The target is the ribonuclease VapC from a Verrucomicrobiota bacterium.

Target sequence: MGKTVIVDSGVIVAALLQRDLHHAWAKANLERMTGACLTCEAVLSECFYLLEKVFDGRERLSVLLEREILRVDFALPDHLPHVLQLIHRYHDTPMSLADACLVRMSELHGDALVWTTDHDFEVYRRNGRQKIPLLSPWW

Starting minibinder sequence: MAERLYELLNSGVARALDEGVERLRSSPGDRSAVISLSLDDVDEFFRAIDSGDRETLARLFRRNPMLAFSFFQLLGDPEAYERKKREFREYVAQ

The two are predicted to dock like this:
Amino acid sequence: MGKTVIVDSGVIVAALLQRDLHHAWAKANLERMTGACLTCEAVLSECFYLLEKVFDGRERLSVLLEREILRVDFALPDHLPHVLQLIHRYHDTPMSLADACLVRMSELHGDALVWTTDHDFEVYRRNGRQKIPLLSPWW
Amino acid sequence: MAERLYELLNSGVARALDEGVERLRSSPGDRSAVISLSLDDVDEFFRAIDSGDRETLARLFRRNPMLAFSFFQLLGDPEAYERKKREFREYVAQ
Repeated sequence: MGKTVIVDSGVIVAALLQRDLHHAWAKANLERMTGACLTCEAVLSECFYLLEKVFDGRERLSVLLEREILRVDFALPDHLPHVLQLIHRYHDTPMSLADACLVRMSELHGDALVWTTDHDFEVYRRNGRQKIPLLSPWW
Repeated sequence: MAERLYELLNSGVARALDEGVERLRSSPGDRSAVISLSLDDVDEFFRAIDSGDRETLARLFRRNPMLAFSFFQLLGDPEAYERKKREFREYVAQ
């Protein structure tokens, strides 16, 4: 029984960019997973931007979506007040829109891990005070 | 370019193309086929298309199903070929 995994843009780019510091780690984890990784449109927007100069990066991202290896599972309009409250709370970090959406997804999927290379997820809290369970390259 | 791509397809790479594309669609182990990129294989891909090397293309489609998908996409948009070659050369030169 695999855990639900919510994935950030840094991990997606790491998996597709051979030169990325975390490439081998991201690739190995993706290969072990049997279900879809969940994400949001804000993360995809970041990924399409970041992959501009990665050869076939956008094309490979598109295949990951079409095969449902990655799946968008977040409707921002339904959660906008929560997302904006998170951005306000974490303005000094600062929290990006994508990070806020991922934290909200973690609240919606209480059993999920957030798959990230961003240490800021150690600082973010869900449901007020709860640590977010992470899949990360440190520990 | 369209004529070249269709000549290659019709002259013997169609089975390897179909097998490569199907691998991307159906096998649980094929996640790495989507995320992996061999720069040598991409270079070979462009050279094989330019030279009409059907045997190399068929081998590449079986070894790297993402290249089979790339060829399939080019059949639908042959004008993209020279752009993708230029993008590859720029990427390697970084």

All structures and binding outcomes here are computed predictions, not measurements.

## Mutant 1: L24Y and V34Y

The binder carrying L24Y and V34Y is predicted to bind far less strongly than the starting sequence, which remains the working design. Originally, the backbone of binder L24 hydrogen-bonds to target R67, while binder V34, in helix 3, rests against target V63 and L64. The mutant cannot be placed reliably on the target. Tyrosine may be too large for valine's space, but the two changes are not tested separately.

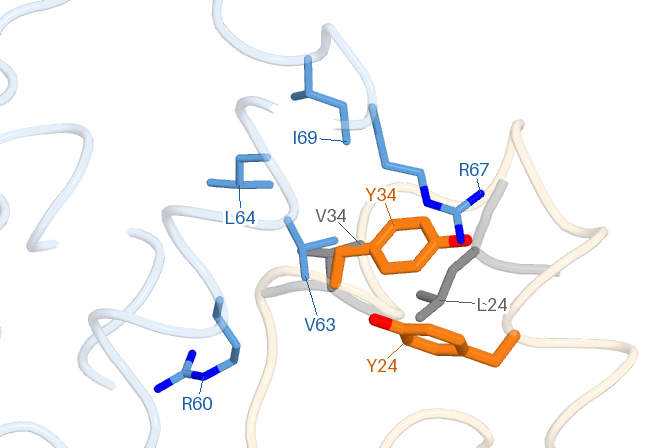
L24Y and V34Y near target V63, L64 and R67, with old side chains gray, new ones orange and target residues blue. In every panel, a dashed line is a polar contact in that particular model; the text goes by what most predictions agree on, which may be fewer bonds.

## Mutant 2: F69Y

Here F69Y is examined. Predicted binding is essentially unaffected, and the change is not kept. Either ring in binder helix 6 touches target V63, and the added hydroxyl finds no new partner.

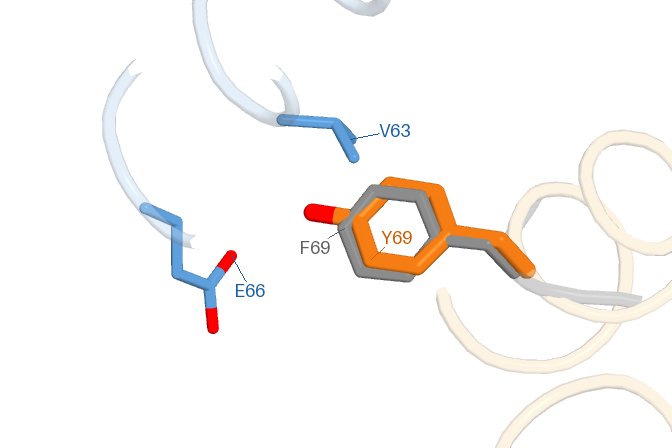
F69Y beside target V63 and E66.

## Mutant 3: S36R

S36R appears to impair modelled binding severely and is dropped. Binder S36, in a loop, only grazes target K27 and R60, and the mutant's position is uncertain. A long, positive side chain may be crowded or repelled beside these basic residues.

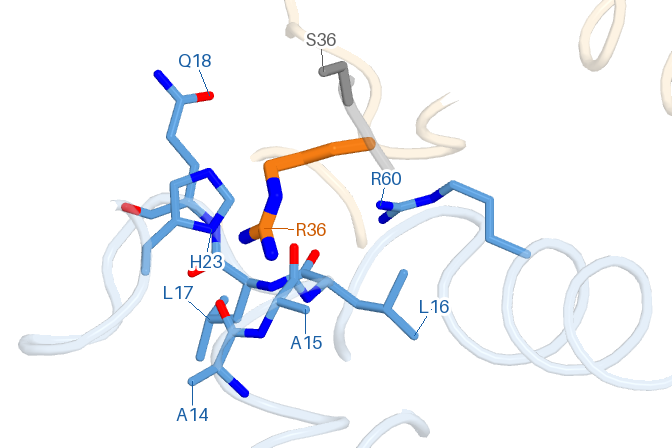
S36R overlaid on the working design's pose, with target L16, Q18, H23 and R60.

## Mutant 4: L37A and K84R

The mutant with L37A and K84R is expected to bind much less strongly, so neither change is kept. Binder loop residue L37 lies against target F55 and R60, and binder K84, in helix 7, forms a salt bridge with target D56. No dependable complex emerges for the mutant. Arginine preserves the charge whereas alanine removes hydrophobic bulk, which makes L37A the likelier, though unproven, cause.

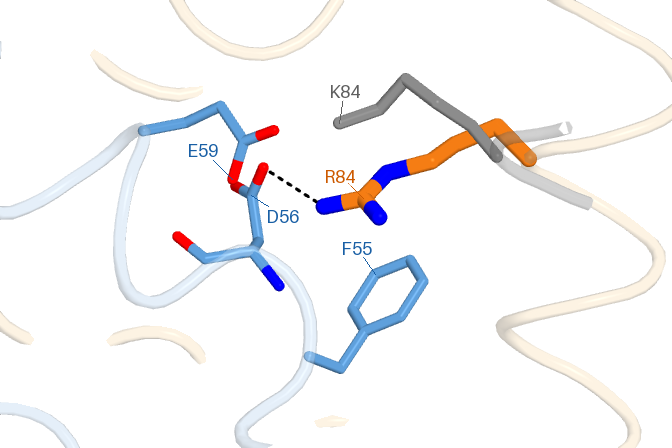
K84R with target F55, D56 and E59.

## Mutant 5: R31K and S70Q

Next come R31K and S70Q. Computed binding is about the same, and the working design stands. Binder R31, in helix 3, hydrogen-bonds to the target backbone at M33, T34 and G35; lysine bonds at target L30 and M33 instead. In binder helix 6, glutamine keeps serine's hydrogen bond to target D56. Both replacements seem able to do much the same job as the originals.

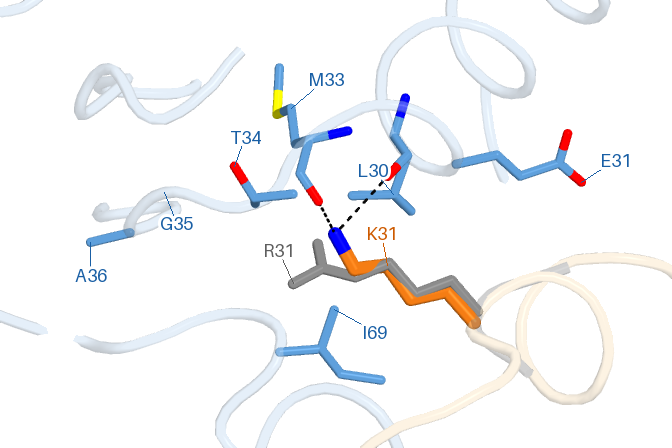
R31K with target L30, M33, T34, G35 and I69.

## Mutant 6: S36N and S51R

Together, S36N and S51R appear to weaken predicted binding and are discarded. Binder N36 gains a hydrogen bond to target K27, while position 51, in helix 4, makes no lasting contact in either form. Binder L39 now reaches target Q18 and R19. However, binder I35 loses its backbone hydrogen bond to target R60, and binder Y91 leaves target V54 and F55. The new contacts may not repay the loss of the old ones.

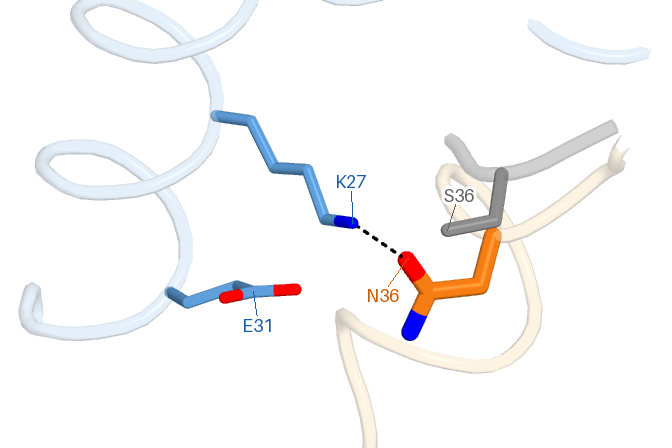
S36N beside target K27 and E31.

## Mutant 7: F88I

The F88I mutant is predicted to bind less strongly and is set aside. Binder F88, in helix 7, packs against target F55; with isoleucine, the binder's placement is unreliable. A branched aliphatic group is plausibly a poor substitute where two aromatic rings meet.

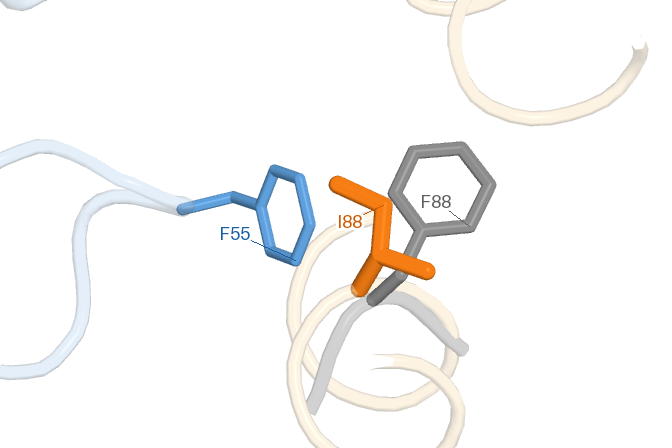
F88I superimposed on the working design's pose, with target F55.

## Mutant 8: L24F and S70R

Here L24F and S70R are combined. Predicted binding is enhanced, and both enter the working design. Binder F24, in helix 2, retains the backbone hydrogen bond to target R67 and adds packing against that residue. Binder R70 replaces a hydrogen bond to target D56 with a salt bridge. Either gain could account for the result.

Other contacts shift too. Binder K84 gives up its bridge to target D56 and binder M66 leaves target V63, while binder L37 and E87 gain contact with target D56 and F55, respectively.

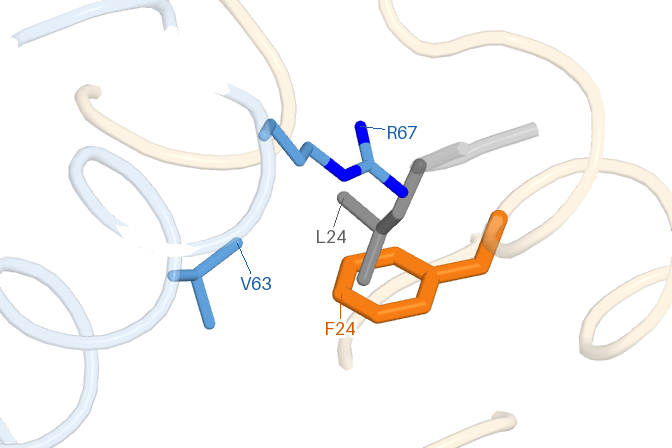
L24F beside target V63 and R67.

## Mutant 9: F24M

F24M appears to impair computed binding, so phenylalanine stays. Methionine keeps the backbone hydrogen bond to target R67 but loses the packing. Binder S26 gains a backbone bond to the same arginine, and binder L37 parts from target D56. This single change suggests that the ring itself contributes, perhaps by offering arginine a flat surface.

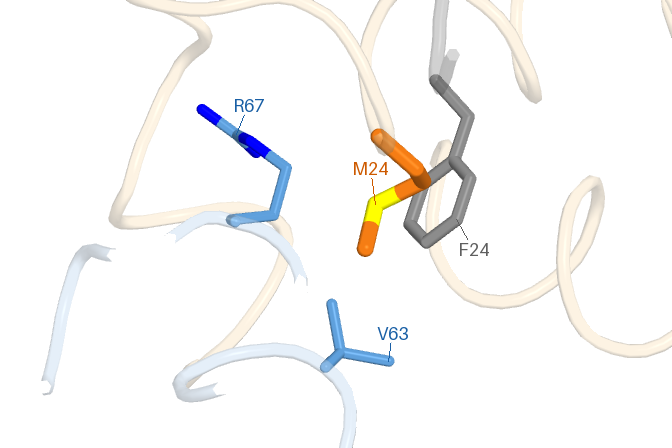
F24M beside target V63 and R67.

## Mutant 10: F88H

The F88H mutant is expected to bind far less strongly and is rejected. Phenylalanine's contact with target F55 gives way to a complex too uncertain to interpret. Histidine is aromatic, but probably too small and polar for this hydrophobic partner.

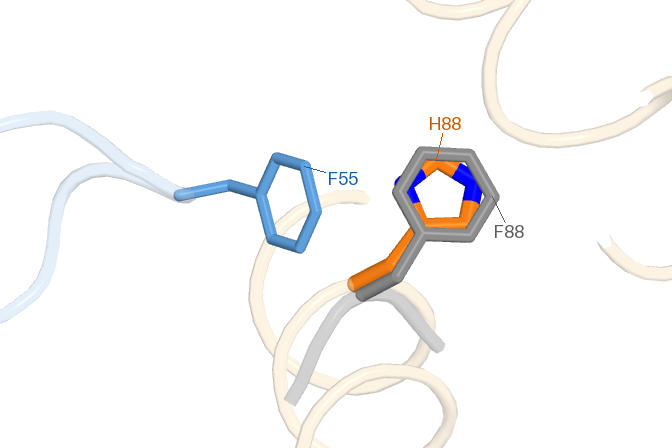
F88H with target F55.

## Mutant 11: S32E and R70Y

Now S32E and R70Y are examined. Modelled binding is greatly diminished, and neither is retained. In the working design, binder S32 in helix 3 hydrogen-bonds to target E31, and binder R70 pairs with target D56. The mutant has no trustworthy pose. Placing one acid beside another could hurt, as could removing the salt bridge.

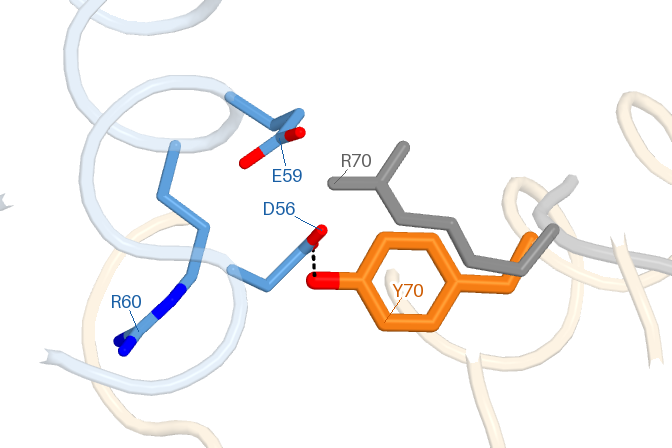
R70Y with target D56, E59 and R60.

## Mutant 12: R31H and I35Q

R31H with I35Q appears to reduce predicted binding sharply, and the pair is dropped. Binder R31 bonds to the target backbone at L30, M33 and G35, while binder I35, also in helix 3, nestles among target L16, K27, L30 and L64. The new contacts cannot be assigned with confidence. Histidine lacks arginine's reach, and glutamine brings a polar amide to a largely hydrophobic patch, so either may be responsible.

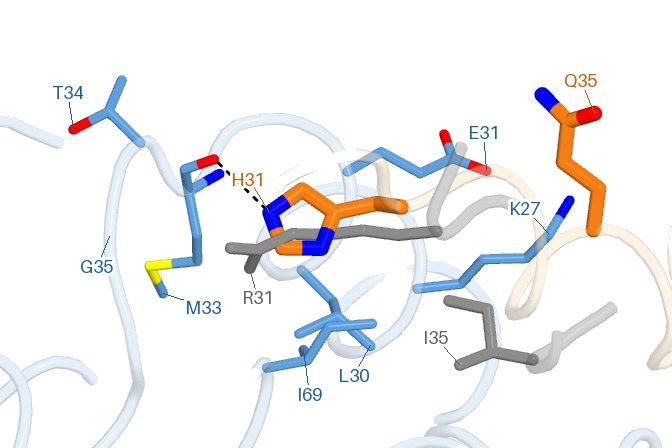
R31H and I35Q with target K27, L30, M33 and G35.

## Mutant 13: S32T and R70E

The mutant with S32T and R70E is predicted to bind less strongly and is not adopted. Binder T32 touches target K27 and E31 but lacks serine's hydrogen bond. Binder E70 sets a negative charge close to target D56. Although binder K84 regains its bridge to that aspartate, binder F24, R31 and I35 each lose an interaction. Repulsion is a reasonable explanation, though the threonine may contribute.

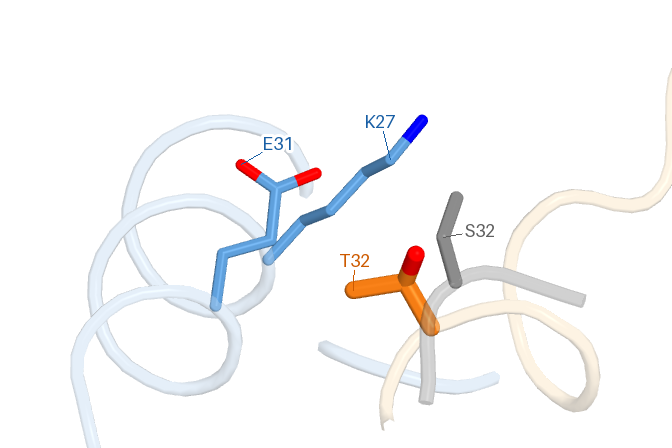
S32T beside target K27 and E31.

## Mutant 14: P28V and G29D

Here P28V and G29D alter the binder loop before helix 3. Computed binding is enhanced, and both join the working design. Position 28 only brushes target R67 and I69 before and after, and position 29 has no persistent contact. Elsewhere, binder Y91 loses touch with target R19. These contacts do not explain the gain.

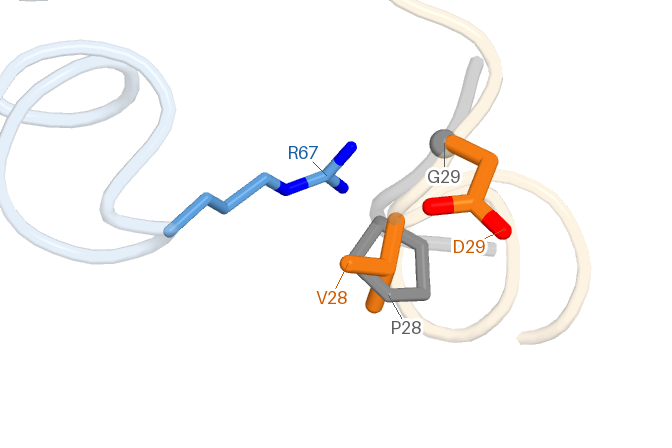
P28V and G29D with target R67.

## Mutant 15: R31Q and F88L

R31Q and F88L together appear to weaken modelled binding greatly, leaving the working design unchanged. No reliable arrangement is found for the mutant. Glutamine is shorter than arginine and uncharged, so it may hold the target backbone around M33 poorly, while leucine offers target F55 no ring. Their effects cannot be separated.

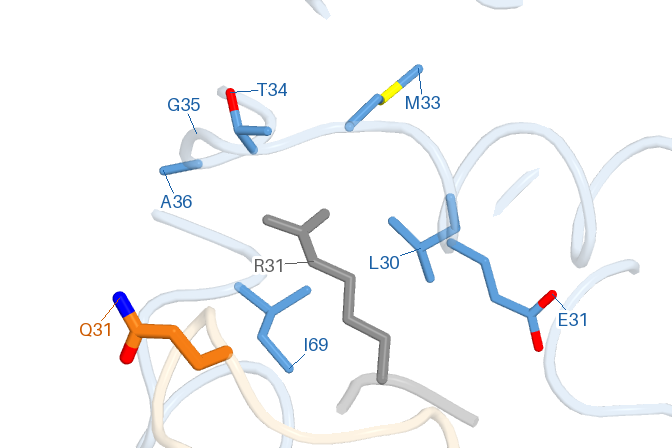
R31Q overlaid on the working design's pose, with target L30, M33, G35 and I69.

## Mutant 16: F88Y

The F88Y mutant is expected to bind more strongly and becomes the working design. Like phenylalanine, binder Y88 packs against target F55. Tyrosine preserves the six-membered ring that isoleucine, histidine and leucine lack, which may be why it fits. The contacts do not show why the hydroxyl helps.

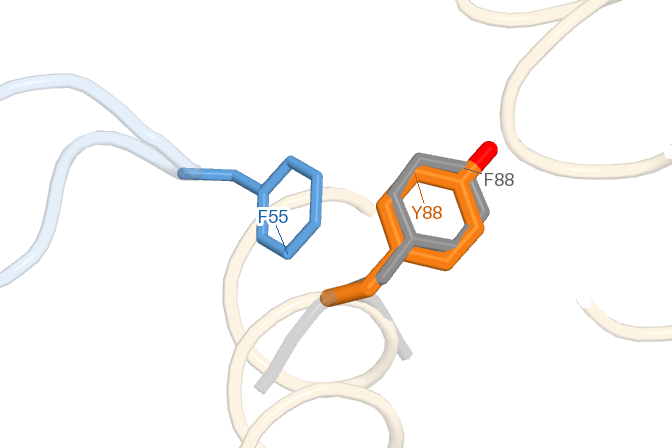
F88Y with target F55.

## The resulting design

The best design overall carries L24F, P28V, G29D, S70R and F88Y. It is predicted to bind far more strongly than the starting sequence, and its interface is modelled with confidence.

Final sequence: MAERLYELLNSGVARALDEGVERFRSSVDDRSAVISLSLDDVDEFFRAIDSGDRETLARLFRRNPMLAFRFFQLLGDPEAYERKKREYREYVAQ

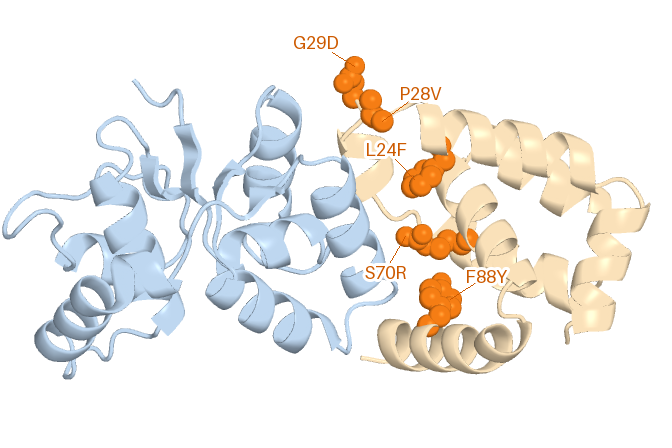
The final complex, with the target pale blue, the binder pale orange and side chains that differ from the start as orange spheres.

The predictions favor a binder that covers two hydrophobic areas of the target. Around target F55 lie binder L37, V42, F46, Y88 and Y91, and position 88 does best with a six-membered aromatic ring, preferably tyrosine. The patch formed by target L16, L30, V63 and L64 takes the branched aliphatic side chains of binder V34 and I35. Nearby, binder position 24 favors phenylalanine over methionine; in the final model its ring rests on target V63 while its backbone bonds to target R67.

Among polar contacts, the predictions favor a long, positive hydrogen-bond donor at binder position 31 for the target backbone, serine at binder position 32 beside target E31, and arginine at binder position 70 opposite target D56. They disfavor arginine at binder position 36 and isoleucine or histidine at 88. Less certainly, because these changes come in pairs, they also disfavor added bulk at binder position 34, polarity at 35, a shortened side chain at 37, and acids facing target E31 or D56.